# Fitting a helical minibinder to acyl carrier protein 1

This site on acyl carrier protein 1 sets exposed hydrophobic side chains among aspartates and glutamates. A binder must cover the greasy patch while accommodating negative charges that are costly to strip of water. All structures and binding outcomes here are computed predictions, not experimental measurements.

Target: MDNIEQRVKKIVAEQLGVAEADIKNESSFVNDLGADSLDTVELVMALEDEFGMEIPDEEAEKITTVQQAIDYARANVKA

Starting binder: DIKLKIAAIFLRRYIRRLVARYRKLKKEAEKYGDKELIEFLEKFEEEILKKFRIFRRLRREYRRRLR

A model of the two together, with the target as the first chain:
């Protein structure tokens, strides 16, 4: 079963200390969920761990919303 | 390979301890308006980010070797 969206939202909730119910696909990590630079790096690393993928630093900088994290994971988890 | 994975695990734990200390000090600096502590914390944050980059290189290396 493809539950990537749920897995991403669970990771975001755990890493940023927010309730899953408060996370929308369009939520910005920094602007909406209160992430700082350290939070975003740890979030990227948690996504890499969860999905067994490597996110280049350049791509990680582009992942600023929950939807972008979901899209990246979908494109890369099956590779 | 296994030694590289073990090193990455210890480095990640160490970095997480630094982040926890950083966040505690940042709370105090903002509460008391301690400008010198705020300046130190900007440098501390940069050092933590450098360590994250090192950790990510280590993890990429051991994952490549596990293939």
């Amino acid at each position: 079963m493809d539950n990537i969206e749920q897995r991403v939202k669970k990771i975001v909730a755990e890493q940023l200390g927010v309730a899953e119910a408060d996370i929308k696909n369009e939520s910005s990590f920094v602007n909406d969920l209160g992430a700082d630079s350290l939070d975003t790096v740890e979030l990227v690393m948690a996504l890499e761990d969860e999905f067994g993928m490597e996110i280049p630093d350049e791509e990680a900088e582009k992942i600023t919303t929950v939807q972008q994290a979901i899209d990246y994971a979908r494109a890369n988890v099956k590779a | 390979d296994i030694k590289l994975k073990i090193a990455a695990i210890f480095l990640r734990r160490y970095i997480r301890r630094l982040v926890a200390r950083y966040r505690k000090l940042k709370k105090e600096a903002e509460k008391y308006g301690d400008k010198e502590l705020i300046e130190f914390l900007e440098k501390f944050e940069e050092e933590i980010l450098k360590k994250f980059r090192i950790f990510r290189r280590l993890r990429r290396e051991y994952r490549r070797r596990l293939r």

Each mutant is built on the running best and compared with it. Residues belong to the binder unless labelled as the target's.

## Along the second helix

Q: Glu36 has no steady target contact. Would lysine in place of Glu36 make a stronger or weaker candidate?

A: Stronger, the model suggests, and this becomes the running best. Lysine makes no steady contact either, and two salt bridges elsewhere disappear. The contacts do not explain the gain, though added positive charge may suit this acidic target.

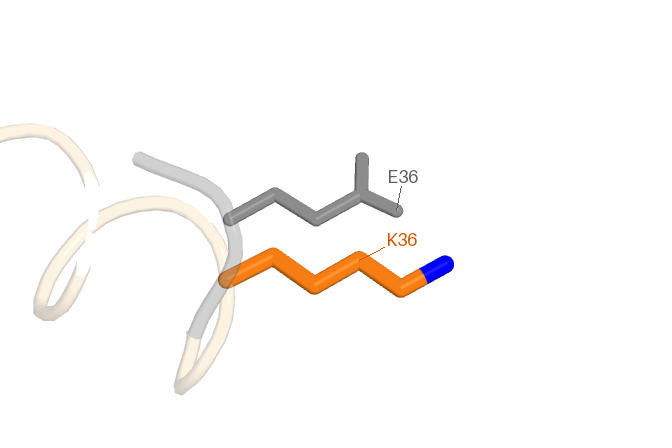
Lysine (orange) in place of Glu36 (gray), with no target residue (blue in close-ups) near enough to draw. Each close-up shows one of several predicted models, with close polar atoms joined by dashes; the text follows the consensus of the predictions, so the two can differ.

Q: Phe55 rests on target Met45, and Arg63 pairs with target Asp49. With leucine in place of Phe55 and tyrosine in place of Arg63, does binding go down?

A: No, predicted binding holds about steady, and the running best stays. Leucine still meets target Met45, while tyrosine hydrogen-bonds to target Asp49 and the target's Glu48 backbone, perhaps offsetting the lost pairing.

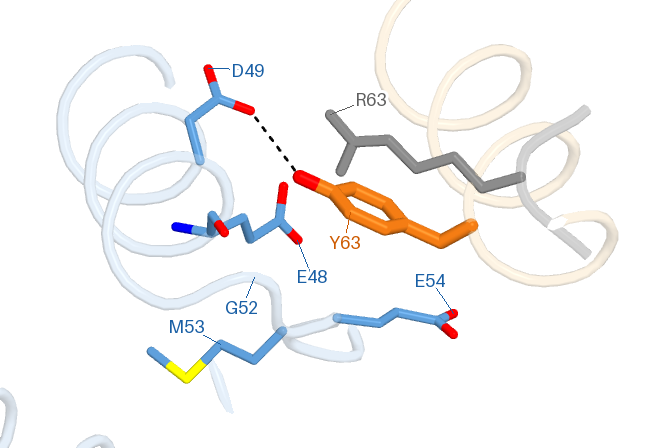
Tyrosine in place of Arg63, near target Glu48 and Asp49.

Q: Phe55 touches target Met45, and Arg67 pairs with target Glu54. What happens to affinity with methionine in place of Phe55 and phenylalanine in place of Arg67?

A: Predicted affinity falls. Methionine keeps its contact, but Phe67 finds no steady partner and Arg63 loses target Asp49. The missing salt bridges may contribute.

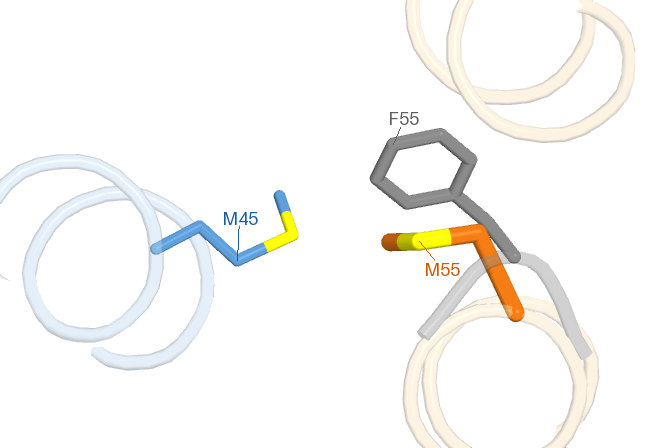
Methionine in place of Phe55, beside target Met45.

Q: Arg56 touches target Met45, pairs with target Glu48 and Asp57, and hydrogen-bonds to the target's Ile55 backbone; Arg67 pairs with target Glu54. Would glutamate in place of Arg56 and isoleucine in place of Arg67 make a stronger or weaker candidate?

A: Far weaker, by prediction, and no reliable binding arrangement emerges. Charge reversal beside two acids is a plausible cause, though neither mutation is tested alone.

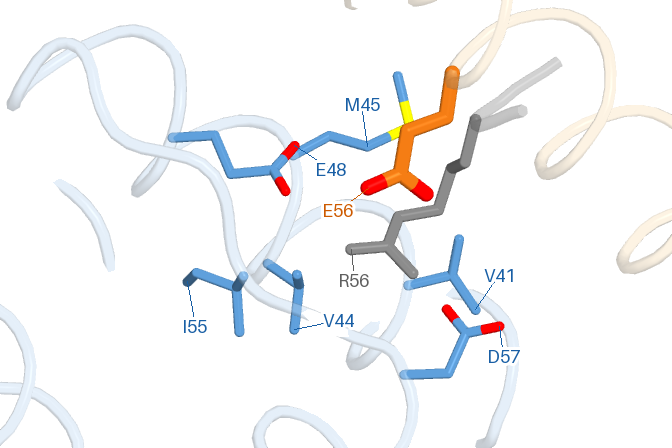
Glutamate in place of Arg56, near target Met45, Glu48 and Asp57.

Q: Arg59 forms salt bridges with target Glu48 and Asp49. With tyrosine in place of Arg59, does binding go down?

A: Yes, predicted binding drops sharply. The binder cannot be placed with confidence, probably because a neutral ring cannot replace those charge pairs.

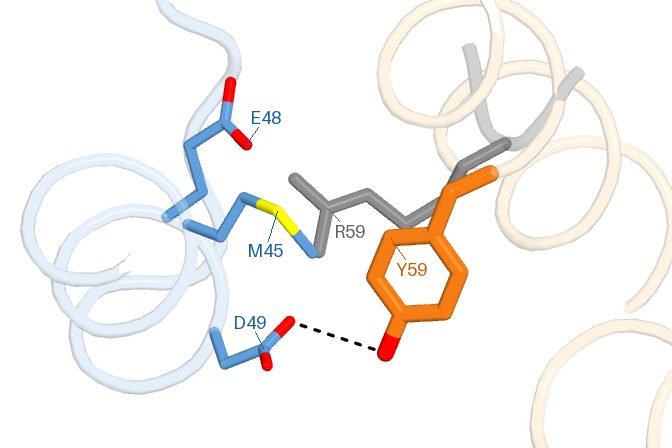
Tyrosine in place of Arg59, near target Met45, Glu48 and Asp49.

Q: Phe52 covers target Leu38, Val41, Glu42 and Met45, while Arg67 pairs with target Glu54. What happens to affinity with tyrosine in place of Phe52 and glutamine in place of Arg67?

A: Computed affinity rises, and both mutations are carried forward. The binder shifts: Tyr52 lies against target Val41 and Met45, Gln67 has no steady contact, and Arg12 trades target Glu42 for target Glu48 and Asp49. The new fit may help, but neither mutation can be credited alone.

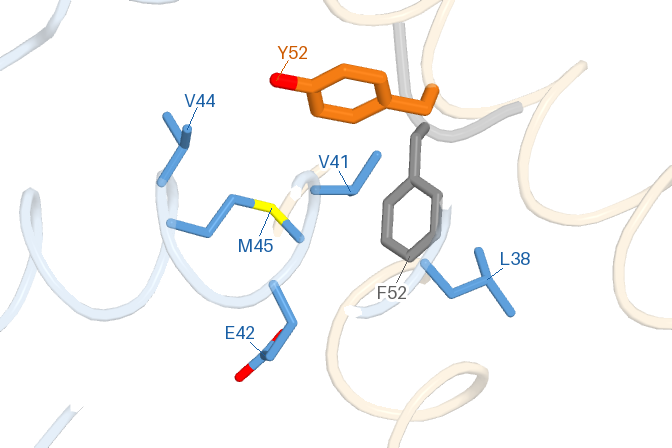
Tyrosine in place of Phe52, near target Leu38, Val41 and Met45.

Q: Arg59 now pairs with target Glu48 and leans on target Glu54. Would glutamate in place of Arg59 make a stronger or weaker candidate?

A: Much weaker, the model predicts. The new carboxylate sits close to both acids and probably repels them.

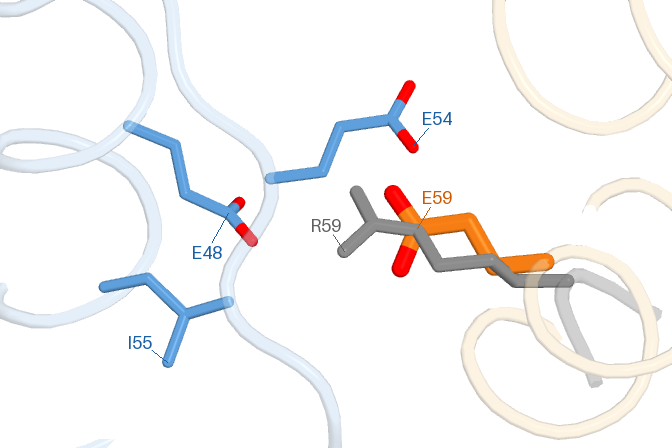
Glutamate in place of Arg59, near target Glu48 and Glu54.

## Across the two-helix face

Q: Arg12 contacts target Met45, Glu48 and Asp49, and Tyr22 rests on target Leu38. With lysine in place of Arg12 and methionine in place of Tyr22, does binding go down?

A: Yes, modelled binding drops steeply, leaving no trustworthy arrangement. Lysine preserves the charge, so arginine's hydrogen-bonding geometry, tyrosine's ring, or both may matter here.

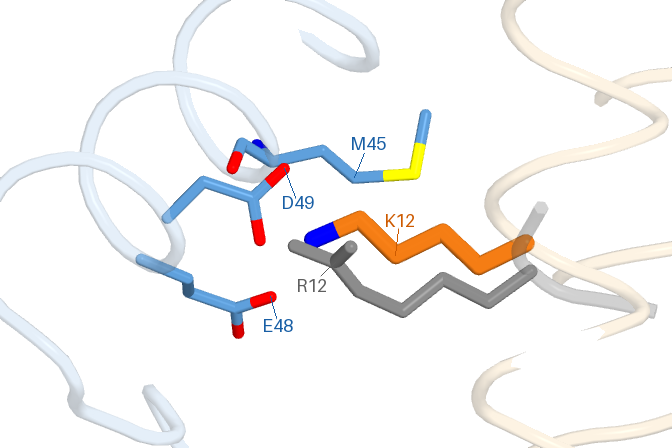
Lysine in place of Arg12, overlaid on the earlier pose near target Met45, Glu48 and Asp49.

Q: Arg16 pairs with target Glu42 and Asp49 and touches target Met45; Leu49 meets target Ser37 and Leu38. What happens to affinity with glutamate in place of Arg16 and phenylalanine in place of Leu49?

A: Predicted affinity plunges. The binder shifts, and Phe49 additionally reaches target Val41, but Glu16 has no steady partner. Charge reversal may outweigh the extra packing.

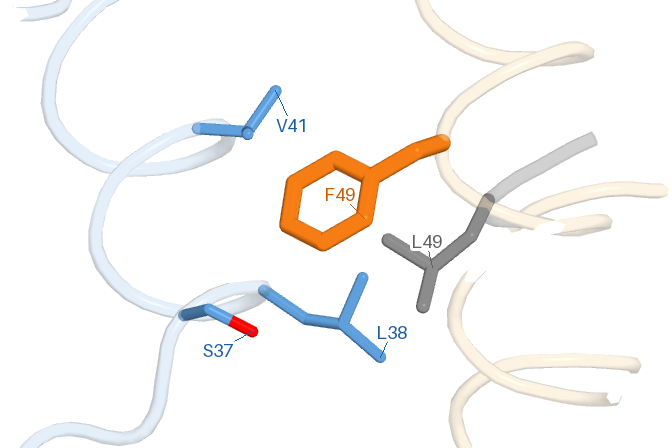
Phenylalanine in place of Leu49, near target Ser37, Leu38 and Val41.

Q: Tyr62 hydrogen-bonds to target Glu54. Would phenylalanine in place of Tyr62 make a stronger or weaker candidate?

A: Weaker, by prediction. Without its hydroxyl the ring has no lasting contact, suggesting that the hydrogen bond helps in this pose.

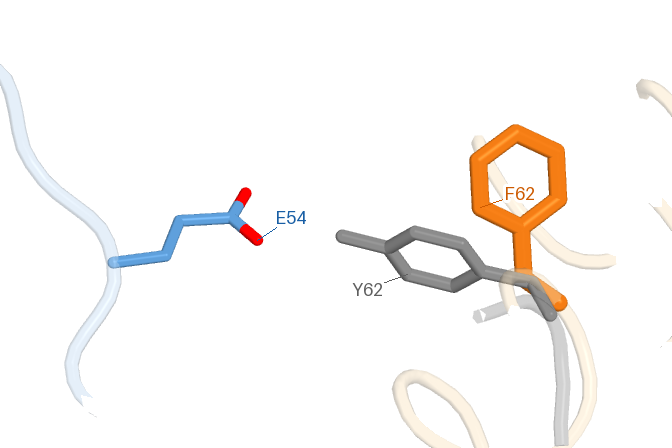
Phenylalanine in place of Tyr62, near target Glu54.

Q: Val19 sits against target Glu42. With alanine in place of Val19, does binding go down?

A: No, predicted binding goes up, giving a new running best. Alanine only grazes target Leu38, and the binder resettles: Tyr52 reaches that leucine, Glu45 hydrogen-bonds to target Ser37, and Arg12 returns to target Glu42. A smaller side chain may allow better seating.

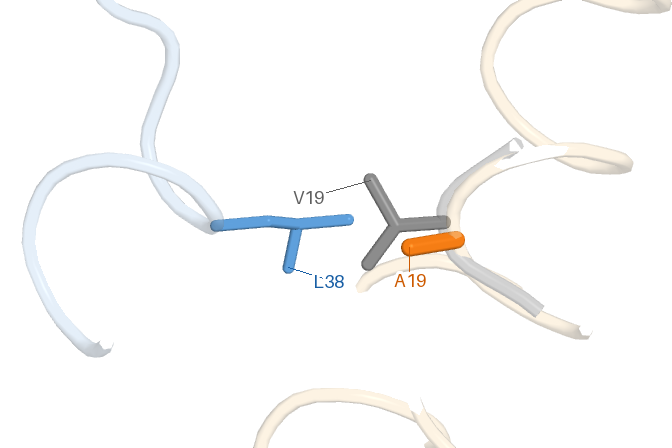
Alanine in place of Val19 near target Leu38, with the old binder overlaid on the new pose.

## The acidic rim and the hydrophobic patch

Q: Arg59 now touches target Met45, hydrogen-bonds to its backbone, and pairs with target Glu48 and Asp49. What happens to affinity with leucine in place of Arg59?

A: Computed affinity falls sharply, and leucine makes no steady contact. Aromatic, acidic and aliphatic replacements all fare badly, pointing to a need for arginine's charge and reach.

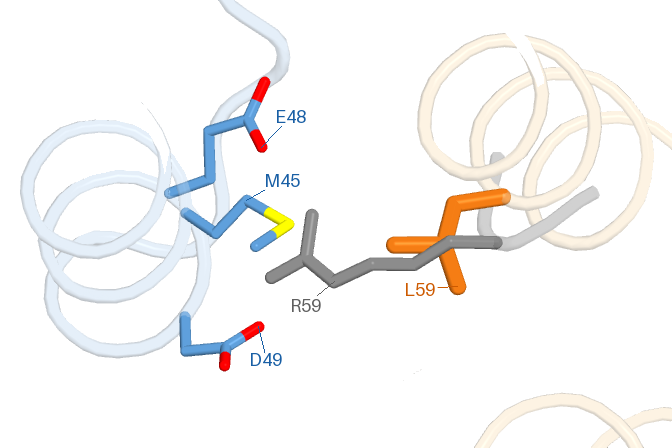
Leucine in place of Arg59, near target Met45, Glu48 and Asp49.

Q: Ile48 touches target Leu38; Arg60 pairs with target Glu54 and Asp57 and hydrogen-bonds to the target's Ile55 backbone. Would tryptophan in place of Ile48 and isoleucine in place of Arg60 make a stronger or weaker candidate?

A: Far weaker, the model suggests, with no dependable placement. Tryptophan may crowd the interface, though its effect cannot be separated from isoleucine's.

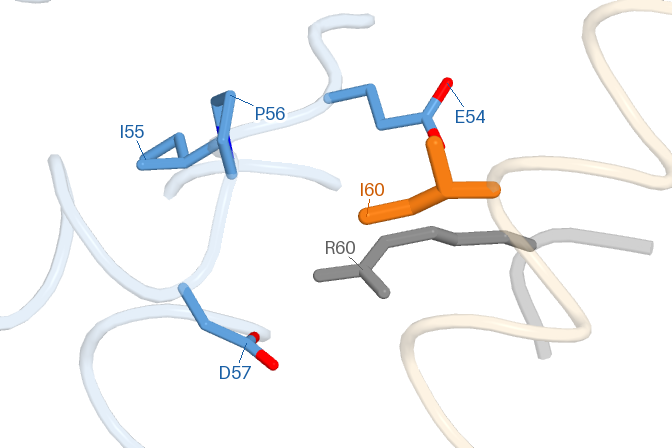
Isoleucine in place of Arg60, overlaid on the earlier pose near target Glu54 and Asp57.

Q: Arg12 pairs with target Glu42, while Lys26 lacks a steady partner. With histidine in place of Arg12 and arginine in place of Lys26, does binding go down?

A: No, modelled binding goes up, and both mutations join the running best. Histidine lies against target Glu42 and hydrogen-bonds to it, while Arg26 gains a salt bridge to target Asp36. Either change could account for the gain.

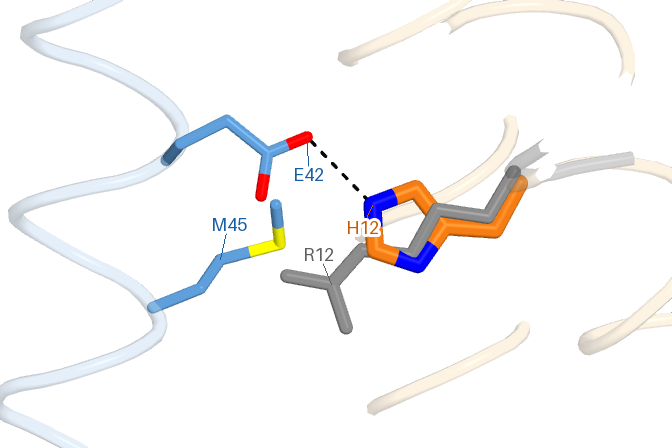
Histidine in place of Arg12, near target Glu42 and Met45.

Q: Leu49 rests on target Leu38, and Arg60 engages target Glu54, Ile55 and Asp57. What happens to affinity with asparagine in place of Leu49 and glutamate in place of Arg60?

A: Predicted affinity falls steeply. Asparagine merely brushes target Ser37, Leu38 and Val41, and glutamate holds no steady contact. Lost hydrophobic packing and charge repulsion could both contribute.

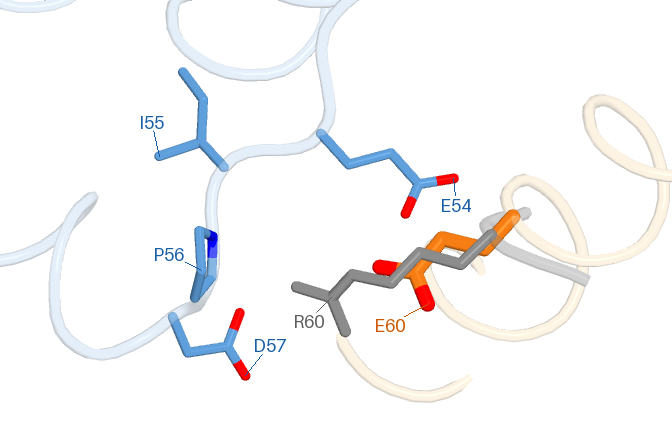
Glutamate in place of Arg60, near target Glu54 and Asp57.

Q: Arg60 has those same partners in the running best. Would alanine in place of Arg60 make a stronger or weaker candidate?

A: Neither; it is predicted to be about equivalent, so arginine stays. Alanine scarcely reaches target Glu54, while Leu49 gains contact with target Ser37 and Arg56 with target Val41. Arg60's salt bridges appear dispensable, so their loss alone probably does not explain the double mutants at this position.

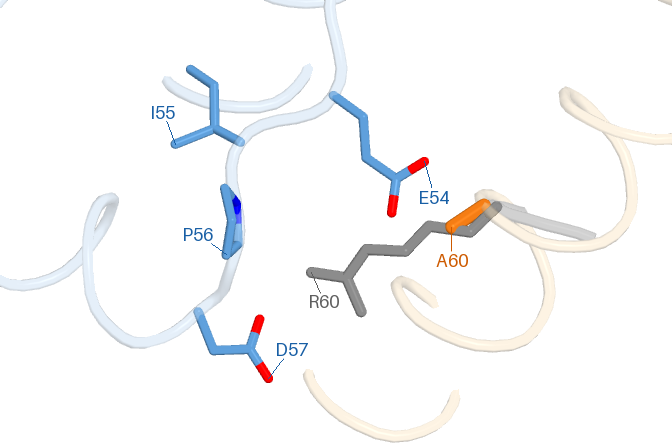
Alanine in place of Arg60, near target Glu54 and Asp57.

## The whole interface

The overall best carries His12, Ala19, Arg26, Lys36, Tyr52 and Gln67. It is predicted to be a far better candidate than the start, with a confidently modelled interface.

Final binder: DIKLKIAAIFLHRYIRRLAARYRKLRKEAEKYGDKKLIEFLEKFEEEILKKYRIFRRLRREYRRRLQ

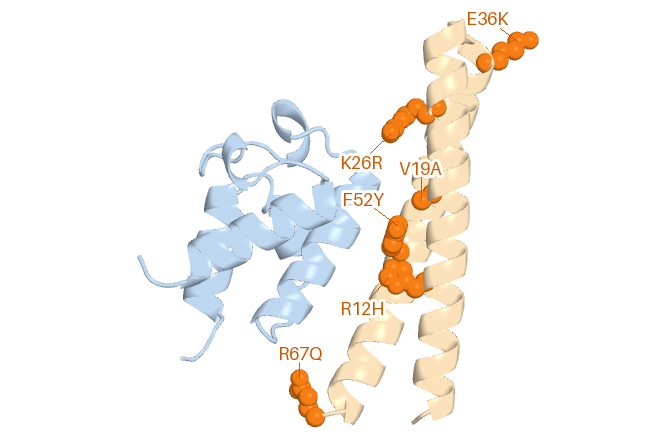
The final complex, with the target pale blue, the binder pale orange and the changed side chains as orange spheres.

The predictions favor a hydrophobic centre bordered by positive charge. Tyr22, Ile48 and Leu49 cover target Leu38, the Tyr52 ring spans target Leu38 to Met45, and Phe55 rests on that methionine. Position 19 does better with alanine than with valine.

Around this centre, the clearest preference is for arginine at 59, facing target Glu48 and Asp49. Double mutants suggest keeping Arg16 and Arg56, and support His12 together with Arg26, which meet target Glu42 and Asp36 respectively. Position 60 tolerates alanine despite arginine's many contacts.

The predictions argue against replacing Arg59 or removing the Tyr62 hydroxyl. Less certainly, because the evidence comes from paired mutations, they disfavor acids at 16, 56 and 60, a bulky ring at 48, and a polar side chain at 49.